# Nanobody contacts on a hotdog fold thioesterase

The surface covered by this nanobody, on a hotdog fold thioesterase from Actinomycetota, was a methionine-rich helical stretch bearing a tryptophan and an aspartate, bordered by strands and by loops rich in glycine and proline. Nothing here was measured: every structure and outcome was computed.

Target sequence: MQEILSSSFGEGVPIVDEVTSDGVTVRYLVNERNARPGGTLSGPTMMMLADTAAWVAIMSRVGPELLAVTTSLTINFLRKPSISDLVAEATLDKLGRKLGVVSVRLYSSDTRDLVATSSVTYARPS

Starting nanobody: QVQLQESGGGLVQAGGSLRLSCAASGSSFSFLIMGWYRQAPGKQRELVAAIFIAGIAYYANSVKGRFTISRDNAANTVYLQMNSLKPEDTAVYYCNVNLRVHFGSNDNYWGQGTQVTVSS

Folding the sequences together gives this model.
């Protein structure tokens, strides 16, 4: 029996393509199931990917922080993504004792079009 | 509800090896981080190793080079291969998984723990 009800969020598995001292590149796979309207290519899903990329960028430096949370996310949707994998390039702007600030740029992999930009602030536990 | 089933603990001589497993069920979401923590009597719970969904692993300094963490995403299972065990590795080992099911959330789930005892 095929799953009829699919989440519009969180179904994909991001692949970490690169980790540097300044950030990470993650790729979110798009397949037939998650390319539907309201799926991986939707605005809410792009916000989730930006949040996840920022989280990976911070956790790749400090390890898992069980109580850390996102406190703000700002996103600009610039262009409708193509039906292809989404690439999130996260740059760590600040990693302080209490706050992490990450810039994220989202691209369609096939066109390399910039489809969204985001700024994510992450609260670190004391 | 996420449920975690740990296995593989036990008694082993110093220099020996153990492999811990933890299978997770009860969620349709992929776990972003799976990991192992340990707690010795009278001590605080500490991170041993963690692995991201994409395979990036972190290790406590005390276990680097001796322990290897891995995961099977299709089975939602995390493993800890513990080699060259020392008496100071004696502790209860807890599986931990992390989900982000809502924007900004950081939901952690814990197993009941499995005892590892390393005799000299």
């Amino acid at each position: 029996m095929q799953e009829i009800l699919s989440s519009s969020f969180g179904e994909g598995v991001p692949i970490v393509d690169e980790v540097t001292s300044d950030g990470v590149t993650v790729r979110y796979l798009v397949n037939e199931r998650n390319a539907r309207p309201g799926g991986t290519l939707s605005g809410p899903t792009m916000m989730m990917l930006a949040d996840t990329a920022a989280w990976v960028a911070i956790m790749s430096r400090v390890g898992p922080e069980l109580l850390a949370v996102t406190t703000s996310l700002t996103i600009n949707f610039l262009r409708k993504p193509s039906i292809s994998d989404l690439v999130a390039e996260a740059t760590l702007d600040k990693l302080g004792r209490k706050l992490g600030v990450v810039s994220v740029r989202l691209y369609s992999s096939d066109t390399r079009d910039l489809v969204a930009t985001s700024s994510v602030t992450y609260a670190r536990p004391s | 509800q996420v449920q975690l089933q740990e296995s593989g603990g036990g008694l082993v001589q110093a220099g020996g090896s153990l492999r811990l497993s933890c299978a997770a069920s009860g969620s349709s979401f992929s776990f972003l981080i799976m990991g192992w923590y340990r707690q010795a009597p009278g001590k605080q719970r500490e991170l041993v190793a963690a692995i991201f969904i994409a395979g990036i692993a972190y290790y406590a300094n005390s276990v680097k080079g001796r322990f290897t963490i891995s995961r099977d995403n299709a089975a939602n299972t995390v493993y800890l291969q513990m080699n060259s065990l020392k008496p100071e590795d004696t502790a209860v080992y807890y599986c931990n998984v992390n989900l982000r099911v809502h924007f900004g959330s950081n939901d952690n789930y814990w197993g009941q723990g499995t005892q590892v005892t390393v005799s000299s």

Numbering ran sequentially along each chain, without an antibody scheme. Each round applied swaps to the incumbent, the best binder so far, which stayed in place unless outranked.

## CDR2 and CDR3

Round 1 combined F52Y in CDR2 with N98F in CDR3. The starting design had no reliable placement on the target, so neither old residue had known contacts. The variant ranked lower. It too lacked a dependable pose, leaving no structural explanation.

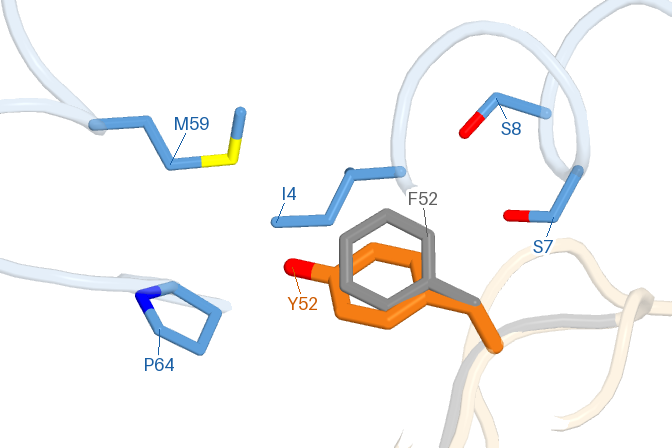
F52Y near target M59 and P64, with the old binder laid onto the new pose; close-ups show old side chains gray, new ones orange and target residues blue. Each close-up shows one of several predicted models, with close polar atoms joined by dashes; a bond that most other predictions lack is treated as absent in the text.

Round 2 tried F103I in CDR3, where the phenylalanine's partners were unknown. The swap was predicted to be neutral. With both placements uncertain, it said little about side-chain preference.

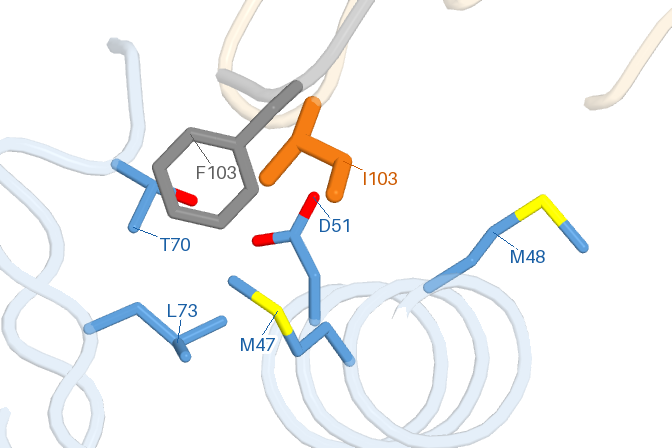
F103I beside target M47, M48, D51 and L73.

Round 3 paired R100S with F103L, removing a charge and a ring whose contacts were undefined. The pair was inferior by the score. Again no trustworthy complex emerged to show why.

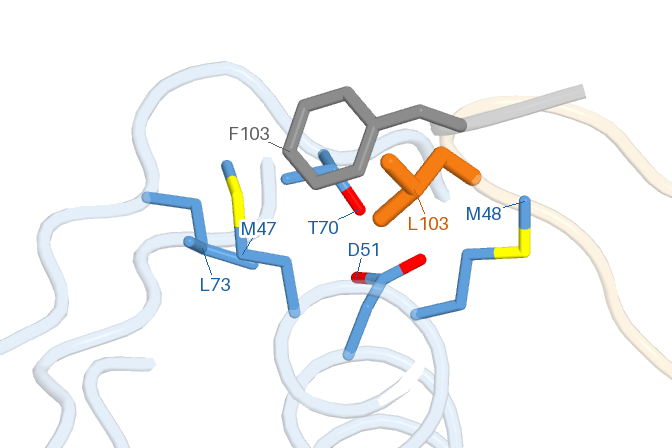
F103L beside target M47, M48, D51 and L73.

## CDR1 and CDR2

Round 4 made I33L in CDR1 and Y58H in CDR2, neither position having established partners. The variant ranked higher and became the incumbent, now with a credible pose. L33 lay against target W55 and P64, while H58 hydrogen-bonded to the backbone of target M59 and S60 and touched S60 and G63. Leucine plausibly suited the two nonpolar rings, and histidine the exposed backbone at the helix end, but their contributions could not be separated.

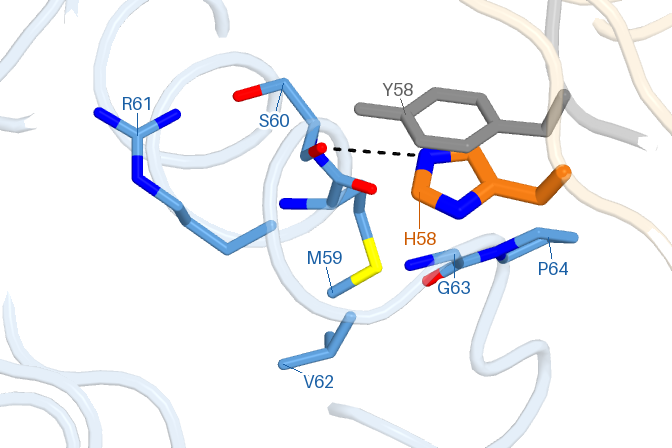
Y58H beside target M59 through P64.

Round 5 tested L32M, replacing a leucine that rested on target W55. The swap was predicted to be deleterious. Methionine still reached W55, but binder H58 lost its bond to the target S60 backbone. A more flexible side chain may have braced the loop less well.

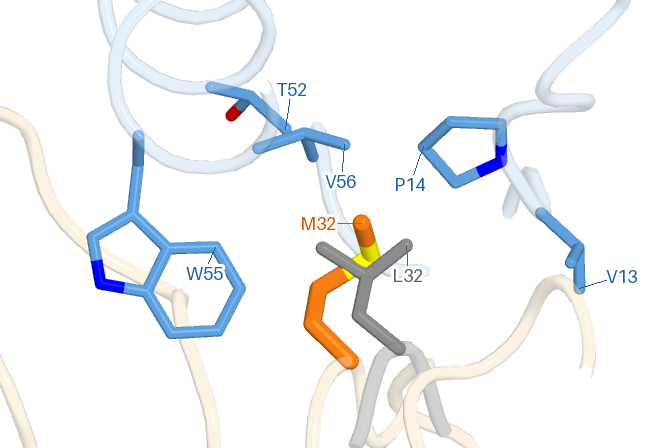
L32M among target V13, P14, W55 and V56.

## The helix face around target D51 and W55

Round 6 introduced F52Y/R100H/H102Y. Binder F52 had covered target W55, M59 and S60; R100 had formed a salt bridge with D51 and leaned on W55; H102 had grazed M48. The variant ranked far lower and lost its reliable pose. Histidine, shorter than arginine and mostly uncharged, probably could not maintain the bridge, though the other swaps may have contributed.

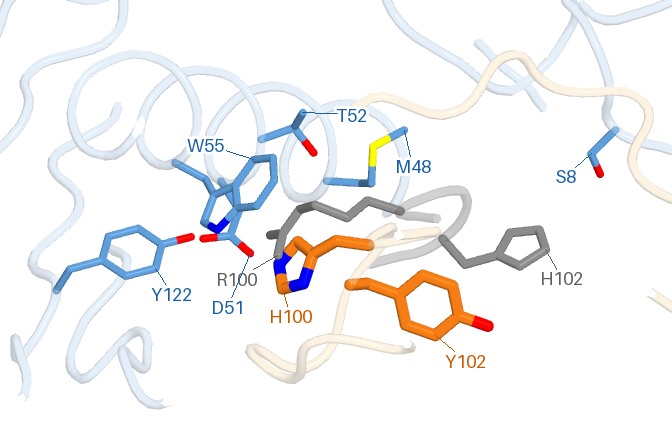
R100H and H102Y near target M48, D51 and W55, with the variant laid onto the earlier pose.

In round 7, N98R/R100G replaced two residues that touched target W55, the second also pairing with D51. The predicted effect was strongly deleterious. No convincing placement remained, suggesting that an arginine two positions away could not stand in for R100.

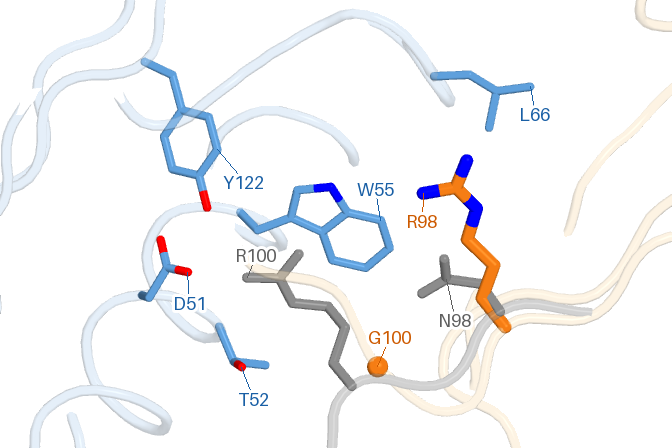
N98R and R100G near target D51, W55 and L66, with the variant laid onto the earlier pose.

Round 8 combined A50L with F103L. The alanine had sat against target P64, and the phenylalanine against M47, M48, D51 and L73. By the score this design was far inferior, and its pose became uncertain. Leucine might have crowded P64 from position 50, covered too little from position 103, or both.

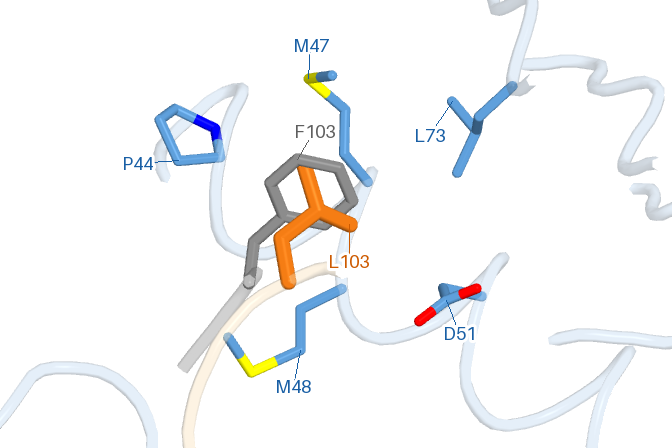
F103L beside target P44, M47, M48, D51 and L73.

Round 9 tried F52Y/R100M, changing the ring on target W55, M59 and S60 and the arginine paired with D51. It ranked much lower, without a dependable pose. Methionine offered length but no charge. Every R100 replacement had fared poorly, which pointed to the salt bridge, although none was tested alone, and neither was F52Y.

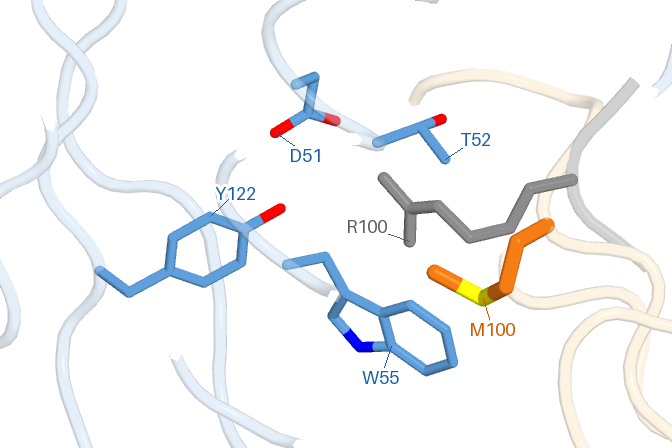
R100M near target D51, T52, W55 and Y122, with the variant laid onto the earlier pose.

Round 10 applied N98D/H102G to an asparagine on target W55 and a histidine brushing M48. The pair was predicted to be deleterious. D98 kept the W55 contact, and G102 just reached D51. A carboxylate beside the tryptophan may have been costly to desolvate, but losing the histidine could also have mattered.

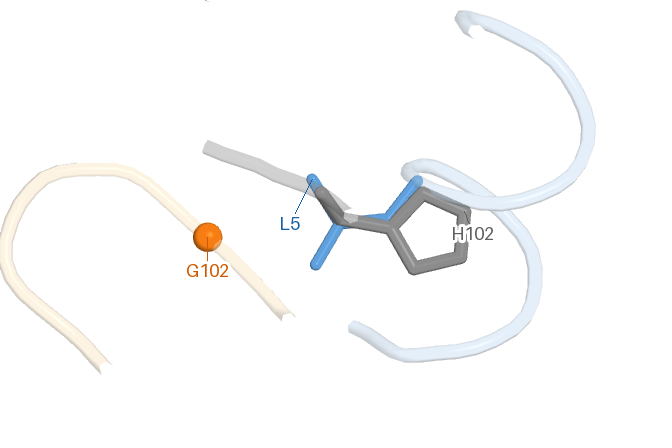
H102G near target L5, with the old binder laid onto the new pose.

## CDR1 and the target's N-terminal region

Round 11 made L32D/L33F. Both leucines had contacted target W55, and L33 also P64. The variant was inferior by the score and could not be placed reliably. Charge against a nonpolar surface and excess bulk were both plausible causes.

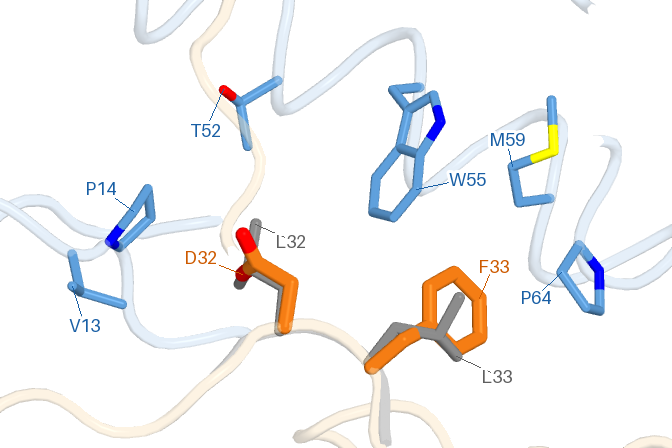
L32D and L33F near target P14, W55, M59 and P64, with the variant laid onto the earlier pose.

Round 12 brought F29Y/S30V/H102G. F29 and S30 had only skimmed target V13, as H102 had M48. The ranking was essentially unchanged, so the incumbent stayed. Y29 settled onto V13, V30 met target L5 and F9, G102 remained marginal at M48, and binder F52 gained target V56. The added packing may have offset a cost of the glycine.

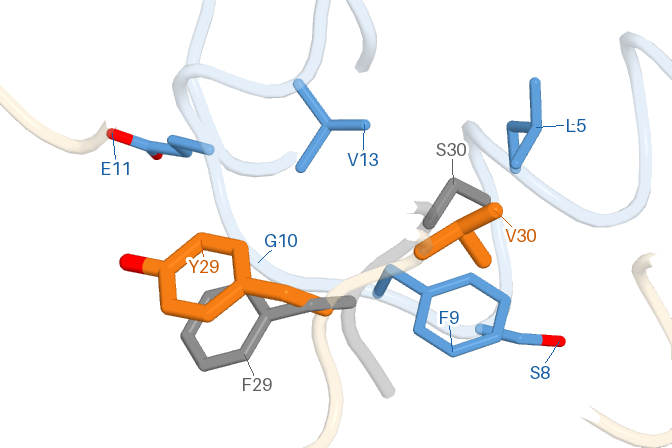
F29Y and S30V beside target L5, F9 and V13.

Round 13 joined S28W, at a position without a steady partner, to L33Y, at the leucine on target W55 and P64. The result ranked lower. W28 found no lasting contact, while Y33 lay on M59 and P64 in a shifted pose. Binder G104 gained a backbone hydrogen bond with target T70, but F52 left W55. As in round 11, a ring at 33 may have been too large.

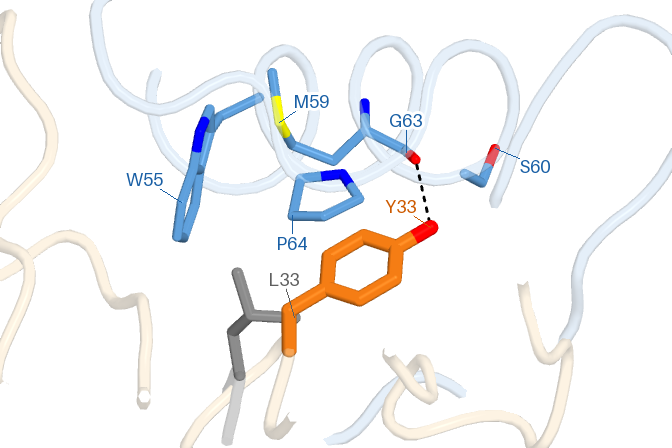
L33Y beside target W55, M59 and P64.

## The strand edge and the CDR3 tip

Round 14 tested A54V, enlarging a CDR2 alanine that touched target V16. The swap was predicted to be beneficial and was carried forward. Valine kept the same partner, and its two extra carbons probably buried more of that nonpolar strand residue.

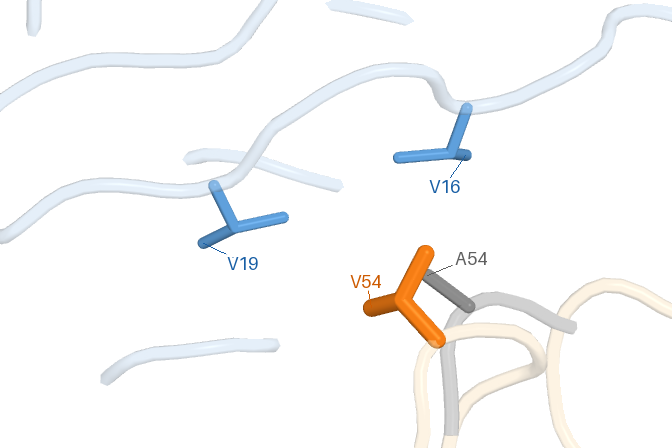
A54V beside target V16 and V19.

Round 15 isolated H102G, whose histidine made only glancing contact with target E11 and M48. The variant was inferior by the score. Glycine had no steady partner, although the backbone of binder G104 gained a hydrogen bond to target D51. Such slight lost contacts hardly explained the result; added loop flexibility might have, consistent with rounds 10 and 12.

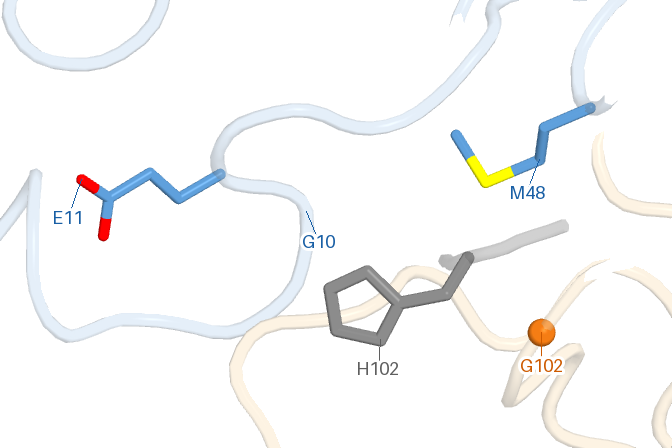
H102G near target G10, E11 and M48.

## Where CDR1 and CDR3 met the target

Round 16 paired F29Y with N98H, at residues that had grazed target V13 and rested on W55, respectively. The design ranked higher and took over as incumbent. Y29 packed against V13, and H98 stayed on W55. The pose moved: binder S28 and S30 formed backbone hydrogen bonds with target V13, S30 also bonded to the G12 backbone, and R100 lost a hydrogen bond to target T52. Closer pairing of CDR1 with the target loop may have helped, though neither swap was isolated.

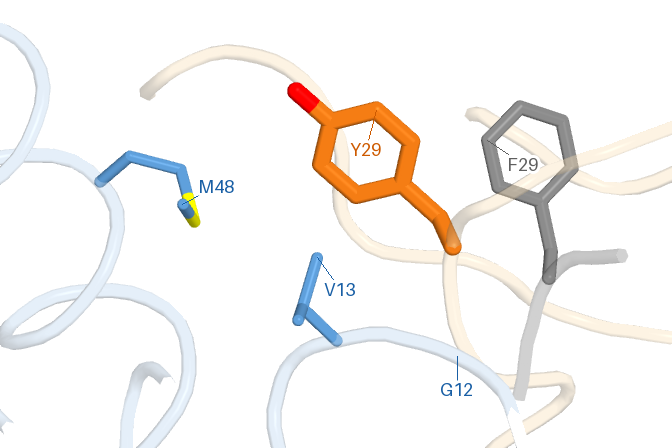
F29Y near target G12, V13 and M48, with the old binder laid onto the new pose.

Round 17 revisited F103I, with the phenylalanine now on target M47, D51 and L73. This time the prediction was strongly deleterious. Isoleucine touched M47, M48 and D51 but missed L73. Binder H58 gained contacts with target M59, S60 and P64, while CDR1 lost its S28 bond and Y29 packing with target V13, and its S30 bond to G12. The ring probably helped seat the whole binder, a role that round 2, lacking a defined pose, could not reveal.

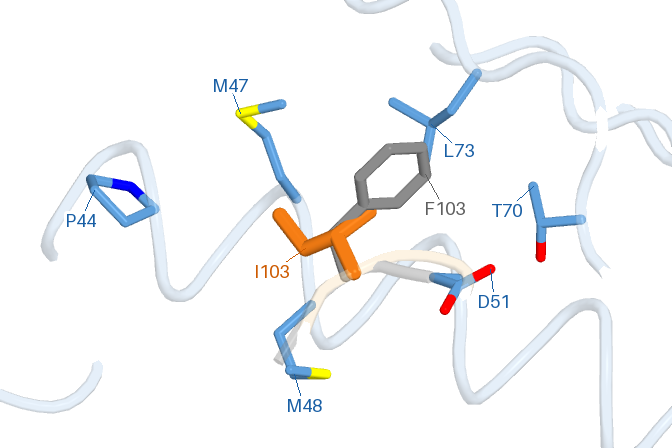
F103I beside target M47, M48, D51 and L73.

Round 18 introduced L32I/L99Q/S105G. L32 had lain on target W55, while L99 and S105 had no steady partners. The variant was far superior by the score and became the incumbent. In a shifted pose, I32 met target V16, Q99 met V13, and G105 remained free. Binder R100 gained target P14, and S28 moved its backbone bond from target V13 to G10, while S30 lost its bonds to G12 and V13. Broader packing around V13 to V16 may have outweighed those losses, but no single swap could be credited.

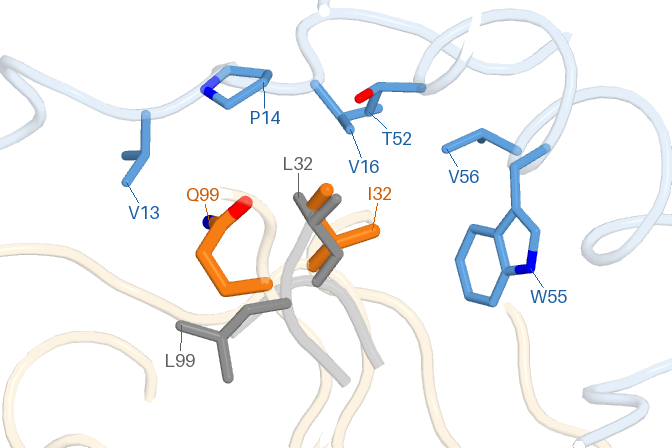
L32I and L99Q among target V13, P14, V16 and W55.

## What the predictions favored

The best design came from round 18 and carried F29Y/L32I/I33L/A54V/Y58H/N98H/L99Q/S105G. It ranked far higher than the start, with a confidently predicted interface.

Final nanobody: QVQLQESGGGLVQAGGSLRLSCAASGSSYSFILMGWYRQAPGKQRELVAAIFIVGIAHYANSVKGRFTISRDNAANTVYLQMNSLKPEDTAVYYCNVHQRVHFGGNDNYWGQGTQVTVSS

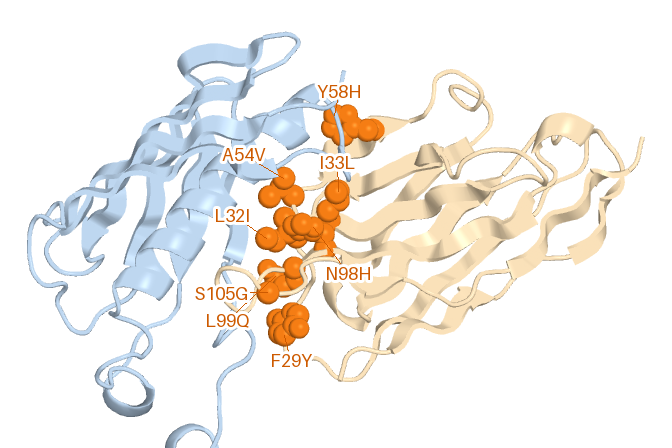
The final complex, with the target pale blue, the binder pale orange and side chains that differ from the start as orange spheres.

On the helix face, the predictions favored arginine at binder 100, bridging target D51, hydrogen-bonding to Y122 and packing on P14, T52 and W55. Binder L33 and H98 also covered W55. Phenylalanines lay on the methionines, binder F103 on target M47 and M48 and binder F52 on M59 and S60. The preference for phenylalanine over isoleucine at 103 rested on a single swap, making it especially direct evidence.

Around the edges, the models favored modest aliphatic side chains: binder I32 on target V16, V54 and I56 on V19, and L33, L47 and A50 on P64. Binder Y29 and Q99 covered target V13, and framework Y37 and W110 covered L66. Exposed target backbone at G10 and S60 took hydrogen bonds from the binder's S28 backbone and from H58.

Single swaps argued against methionine at binder 32, glycine at 102 and isoleucine at 103. Combined swaps suggested, less firmly, avoiding replacement of R100, acids at 32 or 98, rings at 33, extra bulk at 50 and tyrosine at 52.